Engineer: The chemical problem here is a mostly helical surface that mixes everything: tyrosine rings, a greasy patch of leucine, methionine, alanine and phenylalanine, and scattered charges of both signs. A binder has to bury oil while still answering those charges and polar groups. The target is a DUF86 domain-containing protein from Chloroflexota.

Target sequence: MTSAERIKQRVKHLHERVERLKSFQAYTLEEYLSDFKLRDAVERNFQVAIESCADIAGYLIAEYGLEQPIERRAVFYVLAGADILENDFADMMAQAVSLRNRLVHLYMTIEPAKMYYYLQNDVVHFERFEALTLAALDEAQE

The binder is an 81-residue minibinder.

Starting binder sequence: MTDEEREEERRRRQIRQAAALIRRFDEYRERHGLTARFGPDADGDGDSPTARANRVREALFDAMADLSDEEFEALLDRLLR

Predicted starting complex, target first:
């Protein structure tokens, strides 16, 4: 499997997580706050989606022959420096890694209403990242 | 008041305050022409109007739940003018 094919397979898996997150957007705030299983599912799918985006960014860096950064969230800034992402969007994606770090920390909690806000407003950024990744792969093939 | 009644009252207060914050913050963004920022943004990403608004939103979410409805509404009025 080529590097580009491997990246496309990862985008497919990211897309499946994004569609699941979008299905959760149909719940009201009251339903969300009252259902701990739903909250756990949303948090888990956010975590996996963010991890997938960071992994894909790392593979794109390799595809473009760029230098891998030391810090995980810096992958998005490397892509912005190469004009693959806009700077504002790279900032946004780097902040998602900060959210993921909080979600995996055993003794940290995220206010449930915050997570509901992210669910309603921020899943679209994963969709944008999917589209940008696929566009970047097409350009790399020349 | 029983522990169960106290917990249910807090949950209902959480729902009301979260709904108010979400509505008021969205109105604030529209009024000021701000874009949404992703995530908790605890890193302090500068002083742009969007970054400042994002920090206010996050702080308001963290402050709610233990405040009375009156106290929380006063905080919204002060911070989301």
């Amino acid at each position: 499997m080529t590097s580009a094919e491997r990246i496309k397979q990862r985008v497919k898996h990211l897309h499946e997580r994004v569609e699941r997150l979008k299905s959760f957007q149909a719940y009201t705030l009251e339903e969300y706050l009252s259902d701990f299983k739903l909250r756990d599912a949303v948090e888990r799918n956010f975590q996996v989606a963010i991890e997938s985006c960071a992994d894909i960014a790392g593979y794109l860096i390799a595809e473009y022959g760029l230098e891998q950064p030391i810090e995980r969230r810096a992958v998005f800034y490397v892509l912005a420096g190469a004009d693959i992402l806009e700077n504002d969007f790279a900032d946004m994606m780097a902040q998602a890694v900060s959210l993921r770090n909080r979600l995996v920390h055993l003794y940290m909690t995220i206010e449930p209403a915050k997570m509901y806000y992210y669910l309603q407003n921020d899943v679209v950024h994963f969709e944008r990242f999917e589209a940008l990744t696929l566009a970047a792969l097409d350009e790399a093939q020349e | 008041m029983t522990d169960e009644e106290r917990e249910e009252e807090r949950r209902r207060r959480q729902i009301r305050q979260a709904a108010a914050l979400i509505r008021r913050f969205d109105e604030y963004r529209e009024r000021h022409g701000l874009t949404a920022r992703f995530g908790p943004d605890a890193d302090g990403d500068g002083d742009s109007p969007t970054a400042r608004a994002n920090r206010v939103r996050e702080a308001l979410f963290d402050a709610m739940a233990d405040l009375s409805d009156e106290e929380f509404e006063a905080l919204l009025d002060r911070l989301l003018r």

What does the starting interface look like?

Analyst: Structures and outcomes alike are computed by a structure prediction model, and no experiment has confirmed any of them. In the starting pose, the binder's Phe38, on a loop, sits among the target's Phe46, Met92, Ala96, Leu99 and Phe126. From binder helix 1, Ile22 and Phe25 lie against the target's Tyr117, and Gln14 hydrogen-bonds to its Glu111. From binder helix 2, Phe61 covers the target's Ala113, Lys114 and Tyr117, while Glu58 and Asp62 form salt bridges with Lys114.

Engineer: Start with D26G on helix 1. Asp26 only grazes the target's Tyr117. What does removing its side chain do?

Analyst: Predicted binding is about unchanged, so the starting design remains the current lead. Gly26 makes no lasting contact with the target, though the backbone of the binder's Gly39 gains a hydrogen bond to the target's Asp122. Probably little is lost because Asp26 contributes little in this pose.

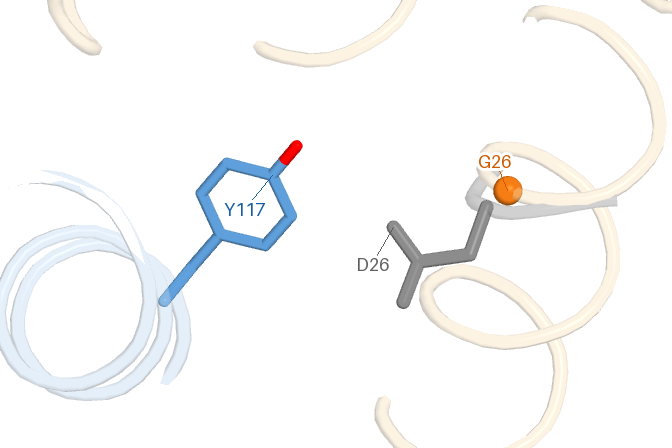
Close-up of D26G, with the old side chain in gray, the new one in orange and the target's Tyr117 in blue. Only one of the repeated predictions is pictured each time, with dashes for its possible hydrogen bonds; some don't hold up in repeat predictions, and the text doesn't count them.

Engineer: Now D62Y, on helix 2. Asp62 pairs its negative charge with the target's Lys114, and the replacement is a large aromatic.

Analyst: This mutant comes out far behind in the prediction, and the lead stays put. The model finds no trustworthy placement for it, so new contacts can't be read. A likely reason is that tyrosine has no negative charge to offer Lys114.

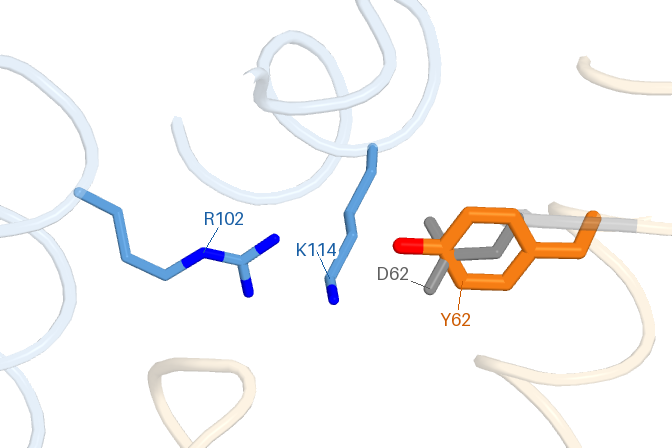
Close-up of D62Y, with the target's Arg102 and Lys114 drawn.

Engineer: Back to position 26, this time D26W. Asp26 still just grazes Tyr117, and tryptophan would bring a big ring close to that tyrosine.

Analyst: The replacement is expected to hurt badly, and it is not carried forward. The mutant has no reliable predicted pose. Since glycine is tolerated here, losing the aspartate is probably not the trouble; tryptophan's bulk is the likelier one.

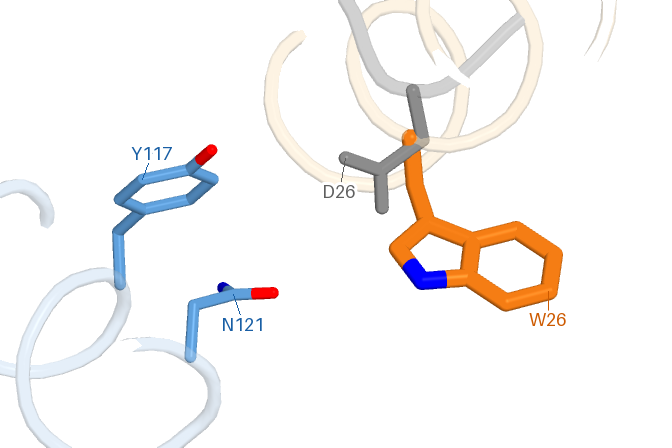
Close-up of D26W, with the target's Tyr117 and Asn121 drawn.

Engineer: What about R37G, in the loop beside Phe38? Arg37 lightly touches the target's Asp91, Gln95 and Asp122.

Analyst: Predicted binding is stronger, and R37G becomes the current lead. Gly37 makes only slight contact with the target's Asp122 and His125. The contacts don't explain the gain, because an arginine near two aspartates looks favorable on charge. Perhaps the smaller residue lets the loop sit better.

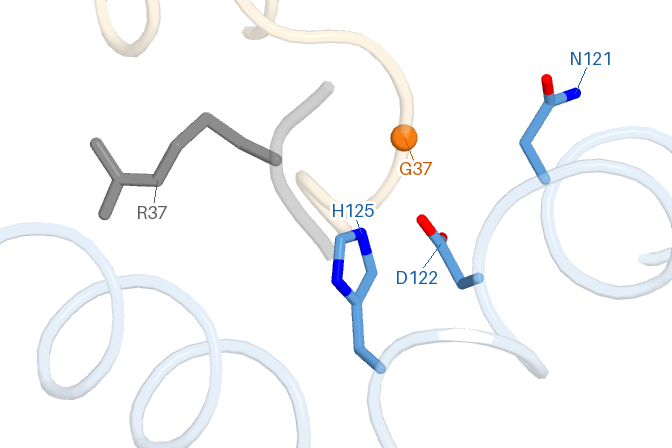
Close-up of R37G, the old binder laid onto the new pose, with the target's Asn121, Asp122 and His125 drawn.

Engineer: With Gly37 in place, consider R57L on helix 2. Arg57 lies against the target's Tyr117, and leucine could offer a greasy surface there instead.

Analyst: By the model, this mutant is much less likely to bind, so the lead is unchanged. Leu57 does keep contact with Tyr117. Elsewhere, the binder's Arg29 gains hydrogen bonds to the target's Tyr117 and Asn121, and Ala36 settles against Asn121. Against that, Ile15 loses Glu30, Glu58 loses its contact with Tyr118, and Asp62 loses its salt bridge with Lys114. Touching Tyr117 is evidently not enough; the loss of arginine's positive charge may matter.

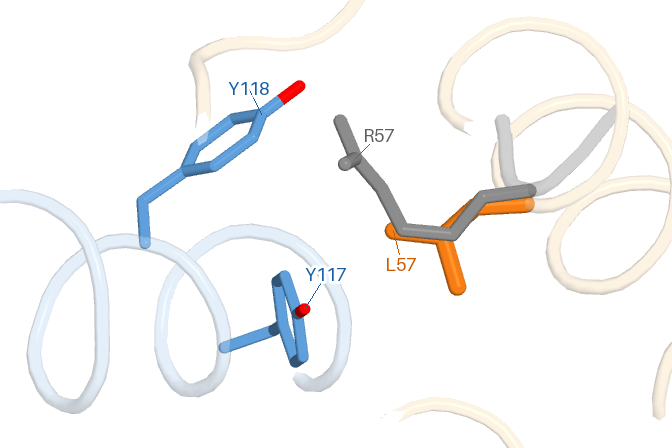
Close-up of R57L, with the target's Tyr117 and Tyr118 drawn.

Engineer: F61M, also on helix 2, trades one hydrophobic residue for another. Phe61 covers the target's Ala113, Lys114 and Tyr117.

Analyst: The mutant falls far behind the current lead, which stands. No dependable pose emerges. Methionine is greasy but has no ring, so the aromatic face of Phe61 may be what counts.

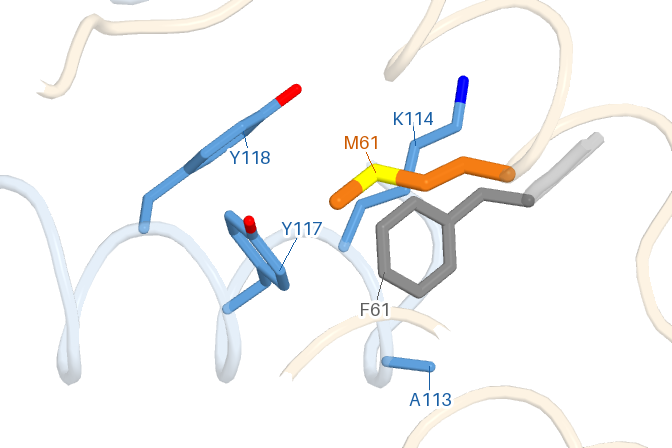
Close-up of F61M, with the target's Ala113, Lys114, Tyr117 and Tyr118 drawn.

Engineer: And F61R, at the same spot against the same three target residues?

Analyst: Again the replacement is expected to hurt a great deal, and Phe61 is kept. The model can't settle where this mutant sits either. Like methionine, arginine lacks the ring, and it also sets a positive charge near the target's Lys114, a probable second penalty.

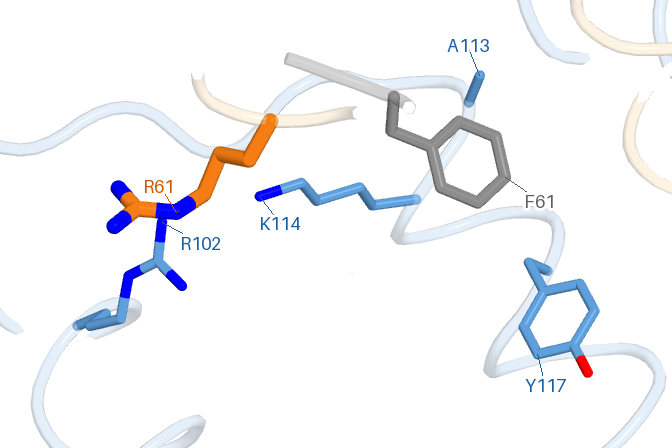
Close-up of F61R, the variant laid onto the earlier design's pose, with the target's Arg102, Ala113, Lys114 and Tyr117 drawn.

Engineer: Take Q14R on helix 1. In the lead, Gln14 rests against the target's Leu33 and hydrogen-bonds to its Glu111. Arginine would add a positive charge near that glutamate.

Analyst: Predicted binding is far weaker, and the lead keeps Gln14. There is no confident placement to inspect. Charge alone would have favored arginine beside Glu111, so the contacts leave this loss unexplained; arginine's greater size is one possibility.

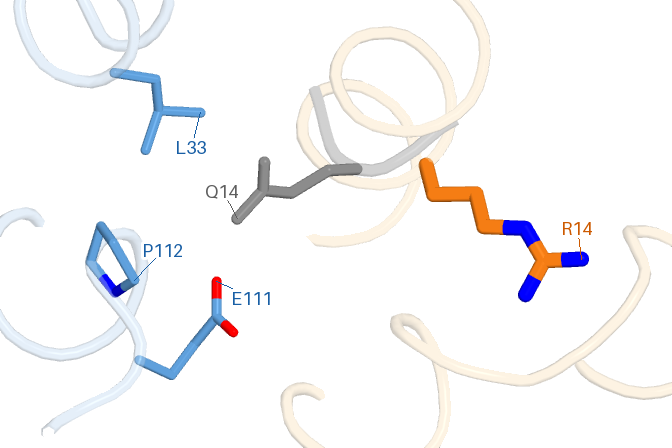
Close-up of Q14R, the variant laid onto the earlier design's pose, with the target's Leu33, Glu111 and Pro112 drawn.

Engineer: A19F, in the middle of helix 1, swaps a small residue for a large ring. Ala19 just brushes the target's Leu29.

Analyst: It comes out well behind in the prediction and is dropped. The mutant's pose is too uncertain to read contacts from. Phenylalanine suits a greasy neighbor in principle, so the likely problem is size: there may be no room for a ring.

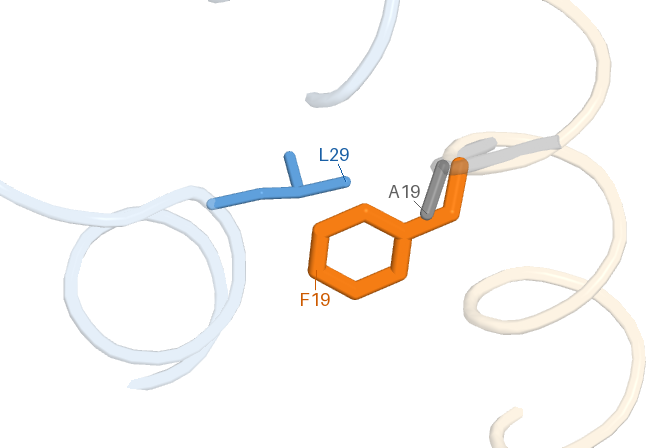
Close-up of A19F, with the target's Leu29 drawn.

Engineer: A18V is a gentler enlargement one residue earlier. Ala18 makes faint contact with the target's Leu29 and Ala113.

Analyst: Even so, the mutant is much less likely to bind, by the model, and the lead is retained. Its position on the target is not predicted with confidence. Valine is only modestly larger than alanine, so a tight fit at this point is a reasonable guess.

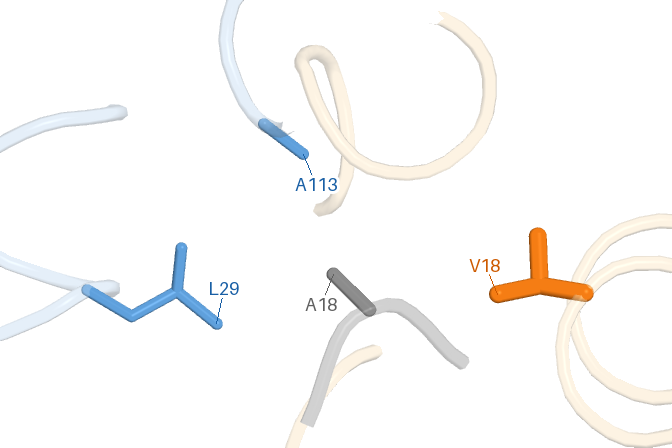
Close-up of A18V, the variant laid onto the earlier design's pose, with the target's Leu29 and Ala113 drawn.

Engineer: T35E is in the loop before Phe38. Thr35 has no lasting contact with the target, and the replacement brings a negative charge.

Analyst: The replacement is expected to help, and the current lead now carries R37G and T35E. Glu35 reaches the target's Met92 and Arg128, though only lightly, while Phe38 gives up its contact with His125. Attraction between Glu35 and the positive Arg128 may contribute, but so light a touch makes that tentative.

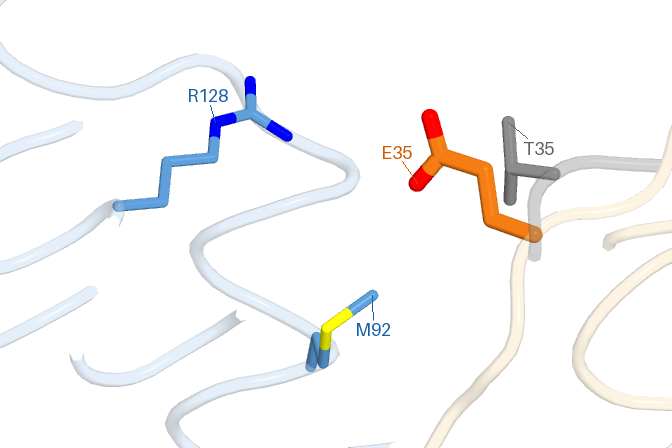
Close-up of T35E, with the target's Met92 and Arg128 drawn.

Engineer: A42P sits farther along the same loop. Ala42 doesn't contact the target in any steady way.

Analyst: This mutant comes out ahead in the prediction and becomes the lead, adding A42P to R37G and T35E. Pro42 makes no steady contact either, so the interface doesn't account for the gain. Proline restricts the backbone, which might steady the loop.

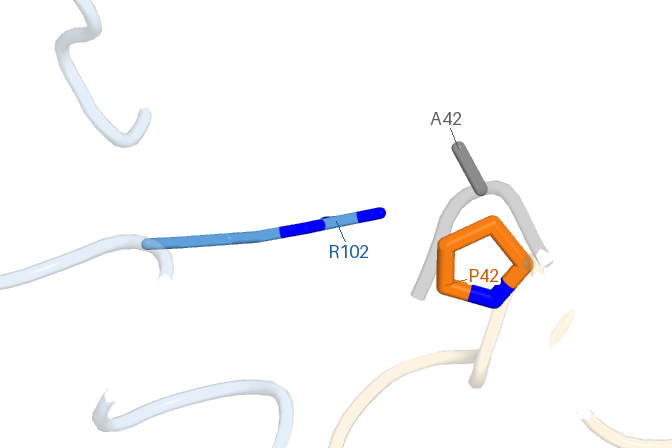
Close-up of A42P, with the target's Arg102 drawn.

Engineer: On helix 1, R29H replaces an arginine that, in this lead, hydrogen-bonds to the target's Tyr117 and Asn121.

Analyst: Predicted binding drops sharply, and Arg29 stays. His29 merely grazes Tyr117. Three other contacts go too: the binder's Asp26 loses its hydrogen bond to Tyr117, Glu58 its contact with Tyr118, and Met64 its contact with Glu111. Histidine is shorter than arginine, which may be why it fails to replace both hydrogen bonds.

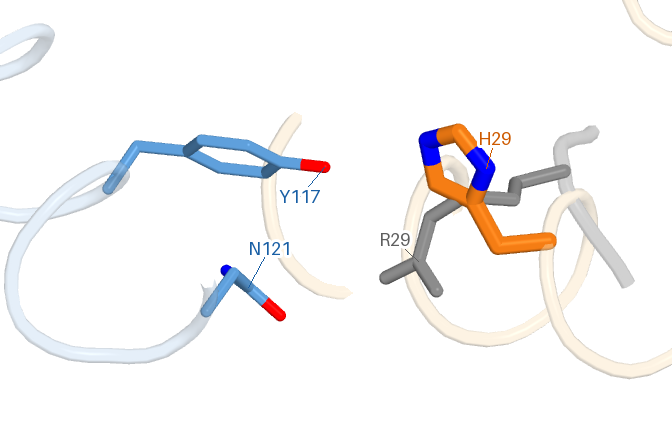
Close-up of R29H, with the target's Tyr117 and Asn121 drawn.

Engineer: I22V, on the same helix, is a very conservative trim. Ile22 nestles against the target's Leu29, Tyr116 and Tyr117.

Analyst: Small as it is, the change is expected to hurt severely, and the lead doesn't move. Val22 retains just a slight touch on Tyr117. The Asp26 hydrogen bond to Tyr117 disappears, as does Ala36's contact with Asn121. Valine is one carbon shorter, and that missing reach probably costs greasy contact.

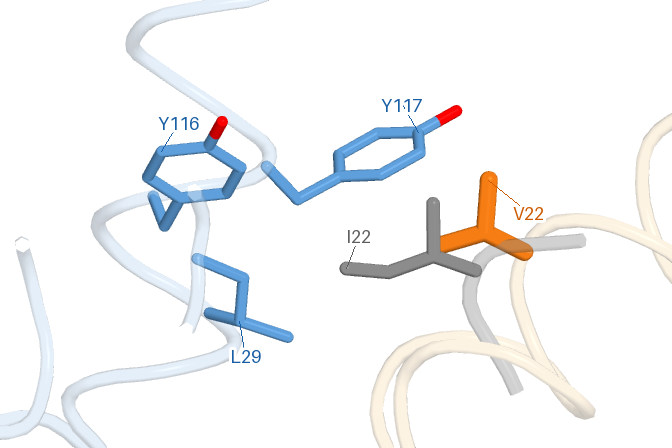
Close-up of I22V, with the target's Leu29, Tyr116 and Tyr117 drawn.

Engineer: T50V, at helix 2, changes a residue with no steady target contact. The two side chains are similar in size, but valine lacks the hydroxyl.

Analyst: By the model, the mutant is far less likely to bind, so Thr50 is kept. Val50 doesn't touch the target either, yet Asp26 loses its hydrogen bond to Tyr117 and Glu58 its contact with Tyr118. Nothing at position 50 itself explains this; losing a polar group inside the binder may be involved.

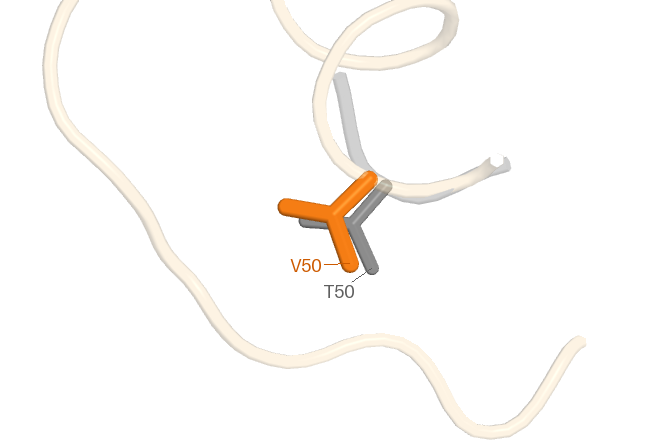
Close-up of T50V, where no target residue is close enough to be drawn.

Engineer: S48T, in the loop just before, keeps the hydroxyl and adds a methyl group. Ser48 has no steady contact with the target.

Analyst: The prediction puts it far behind, and the lead is unaltered. Thr48 lightly meets the target's Asp88. That small new contact gives no reason for so large a loss, and the cause remains unclear.

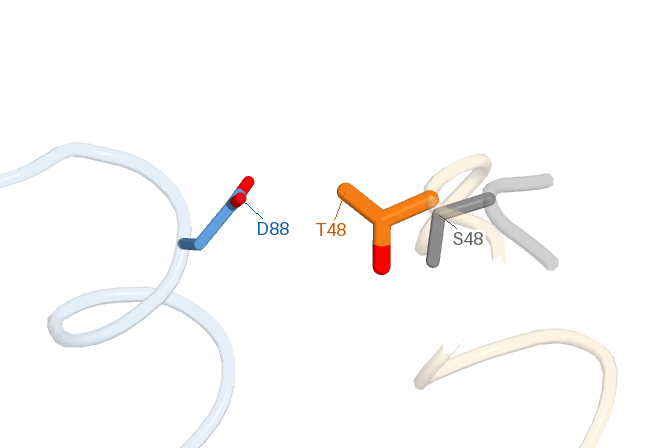
Close-up of S48T, with the target's Asp88 drawn.

Engineer: One more look at position 57: R57Y. Arg57 still lies against Tyr117, and this replacement offers an aromatic ring.

Analyst: Predicted binding is much weaker, and Arg57 remains. The model gives no reliable pose. Tyrosine, like leucine, lacks arginine's positive charge, so the same tentative reason fits both.

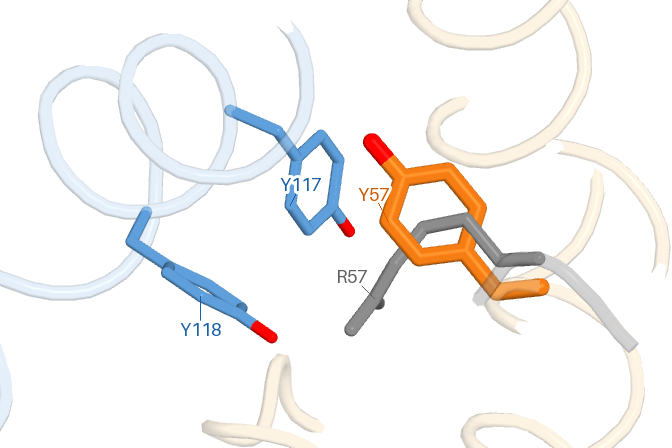
Close-up of R57Y, with the target's Tyr117 and Tyr118 drawn.

Engineer: Which design stands as the overall best, and how does it compare with the start?

Analyst: It is the lead with T35E, R37G and A42P, and its predicted binding is far stronger than the starting design's.

Final binder sequence: MTDEEREEERRRRQIRQAAALIRRFDEYRERHGLEAGFGPDPDGDGDSPTARANRVREALFDAMADLSDEEFEALLDRLLR

Its predicted interface is confident. Compared with the start, the binder's Asp41 now forms a salt bridge with the target's Arg73, and Asp26 and Arg29 hydrogen-bond to Tyr117. The backbones of Ala36 and Gly37 hydrogen-bond to His125 and Asp122. These differences belong to the three replacements together.

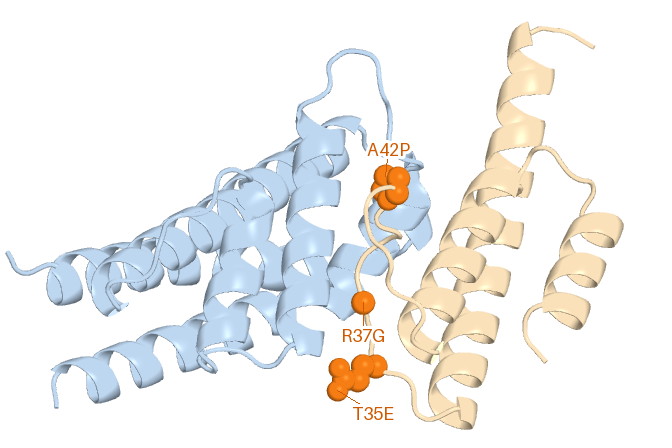
The whole final complex, target in pale blue and binder in pale orange, with the side chains that differ from the start shown as orange spheres.

Engineer: So what does this target want from a binder?

Analyst: The predictions favor an aromatic ring at position 61, over the target's Ala113, Lys114 and Tyr117; neither methionine nor arginine substitutes. They favor isoleucine at 22, arginine at 29 and 57 around Tyr117, glutamine at 14 near Glu111, and a negative charge at 62 facing Lys114.

Phe38 in the greasy pocket, Glu58 on Lys114 and Asp41 on Arg73 also look important from their contacts, but no replacement tests them.

In the loop, glycine at 37, glutamate at 35 and proline at 42 are favored, for reasons the contacts only partly show.

As for what to avoid, the predictions disfavor added bulk at Ala18 and Ala19, and tryptophan at 26. Glycine at 26 is neutral, but only in the starting design, before Asp26 gains its hydrogen bond. Nor is a residue free to change because it misses the target: Ser48 and Thr50 both look sensitive.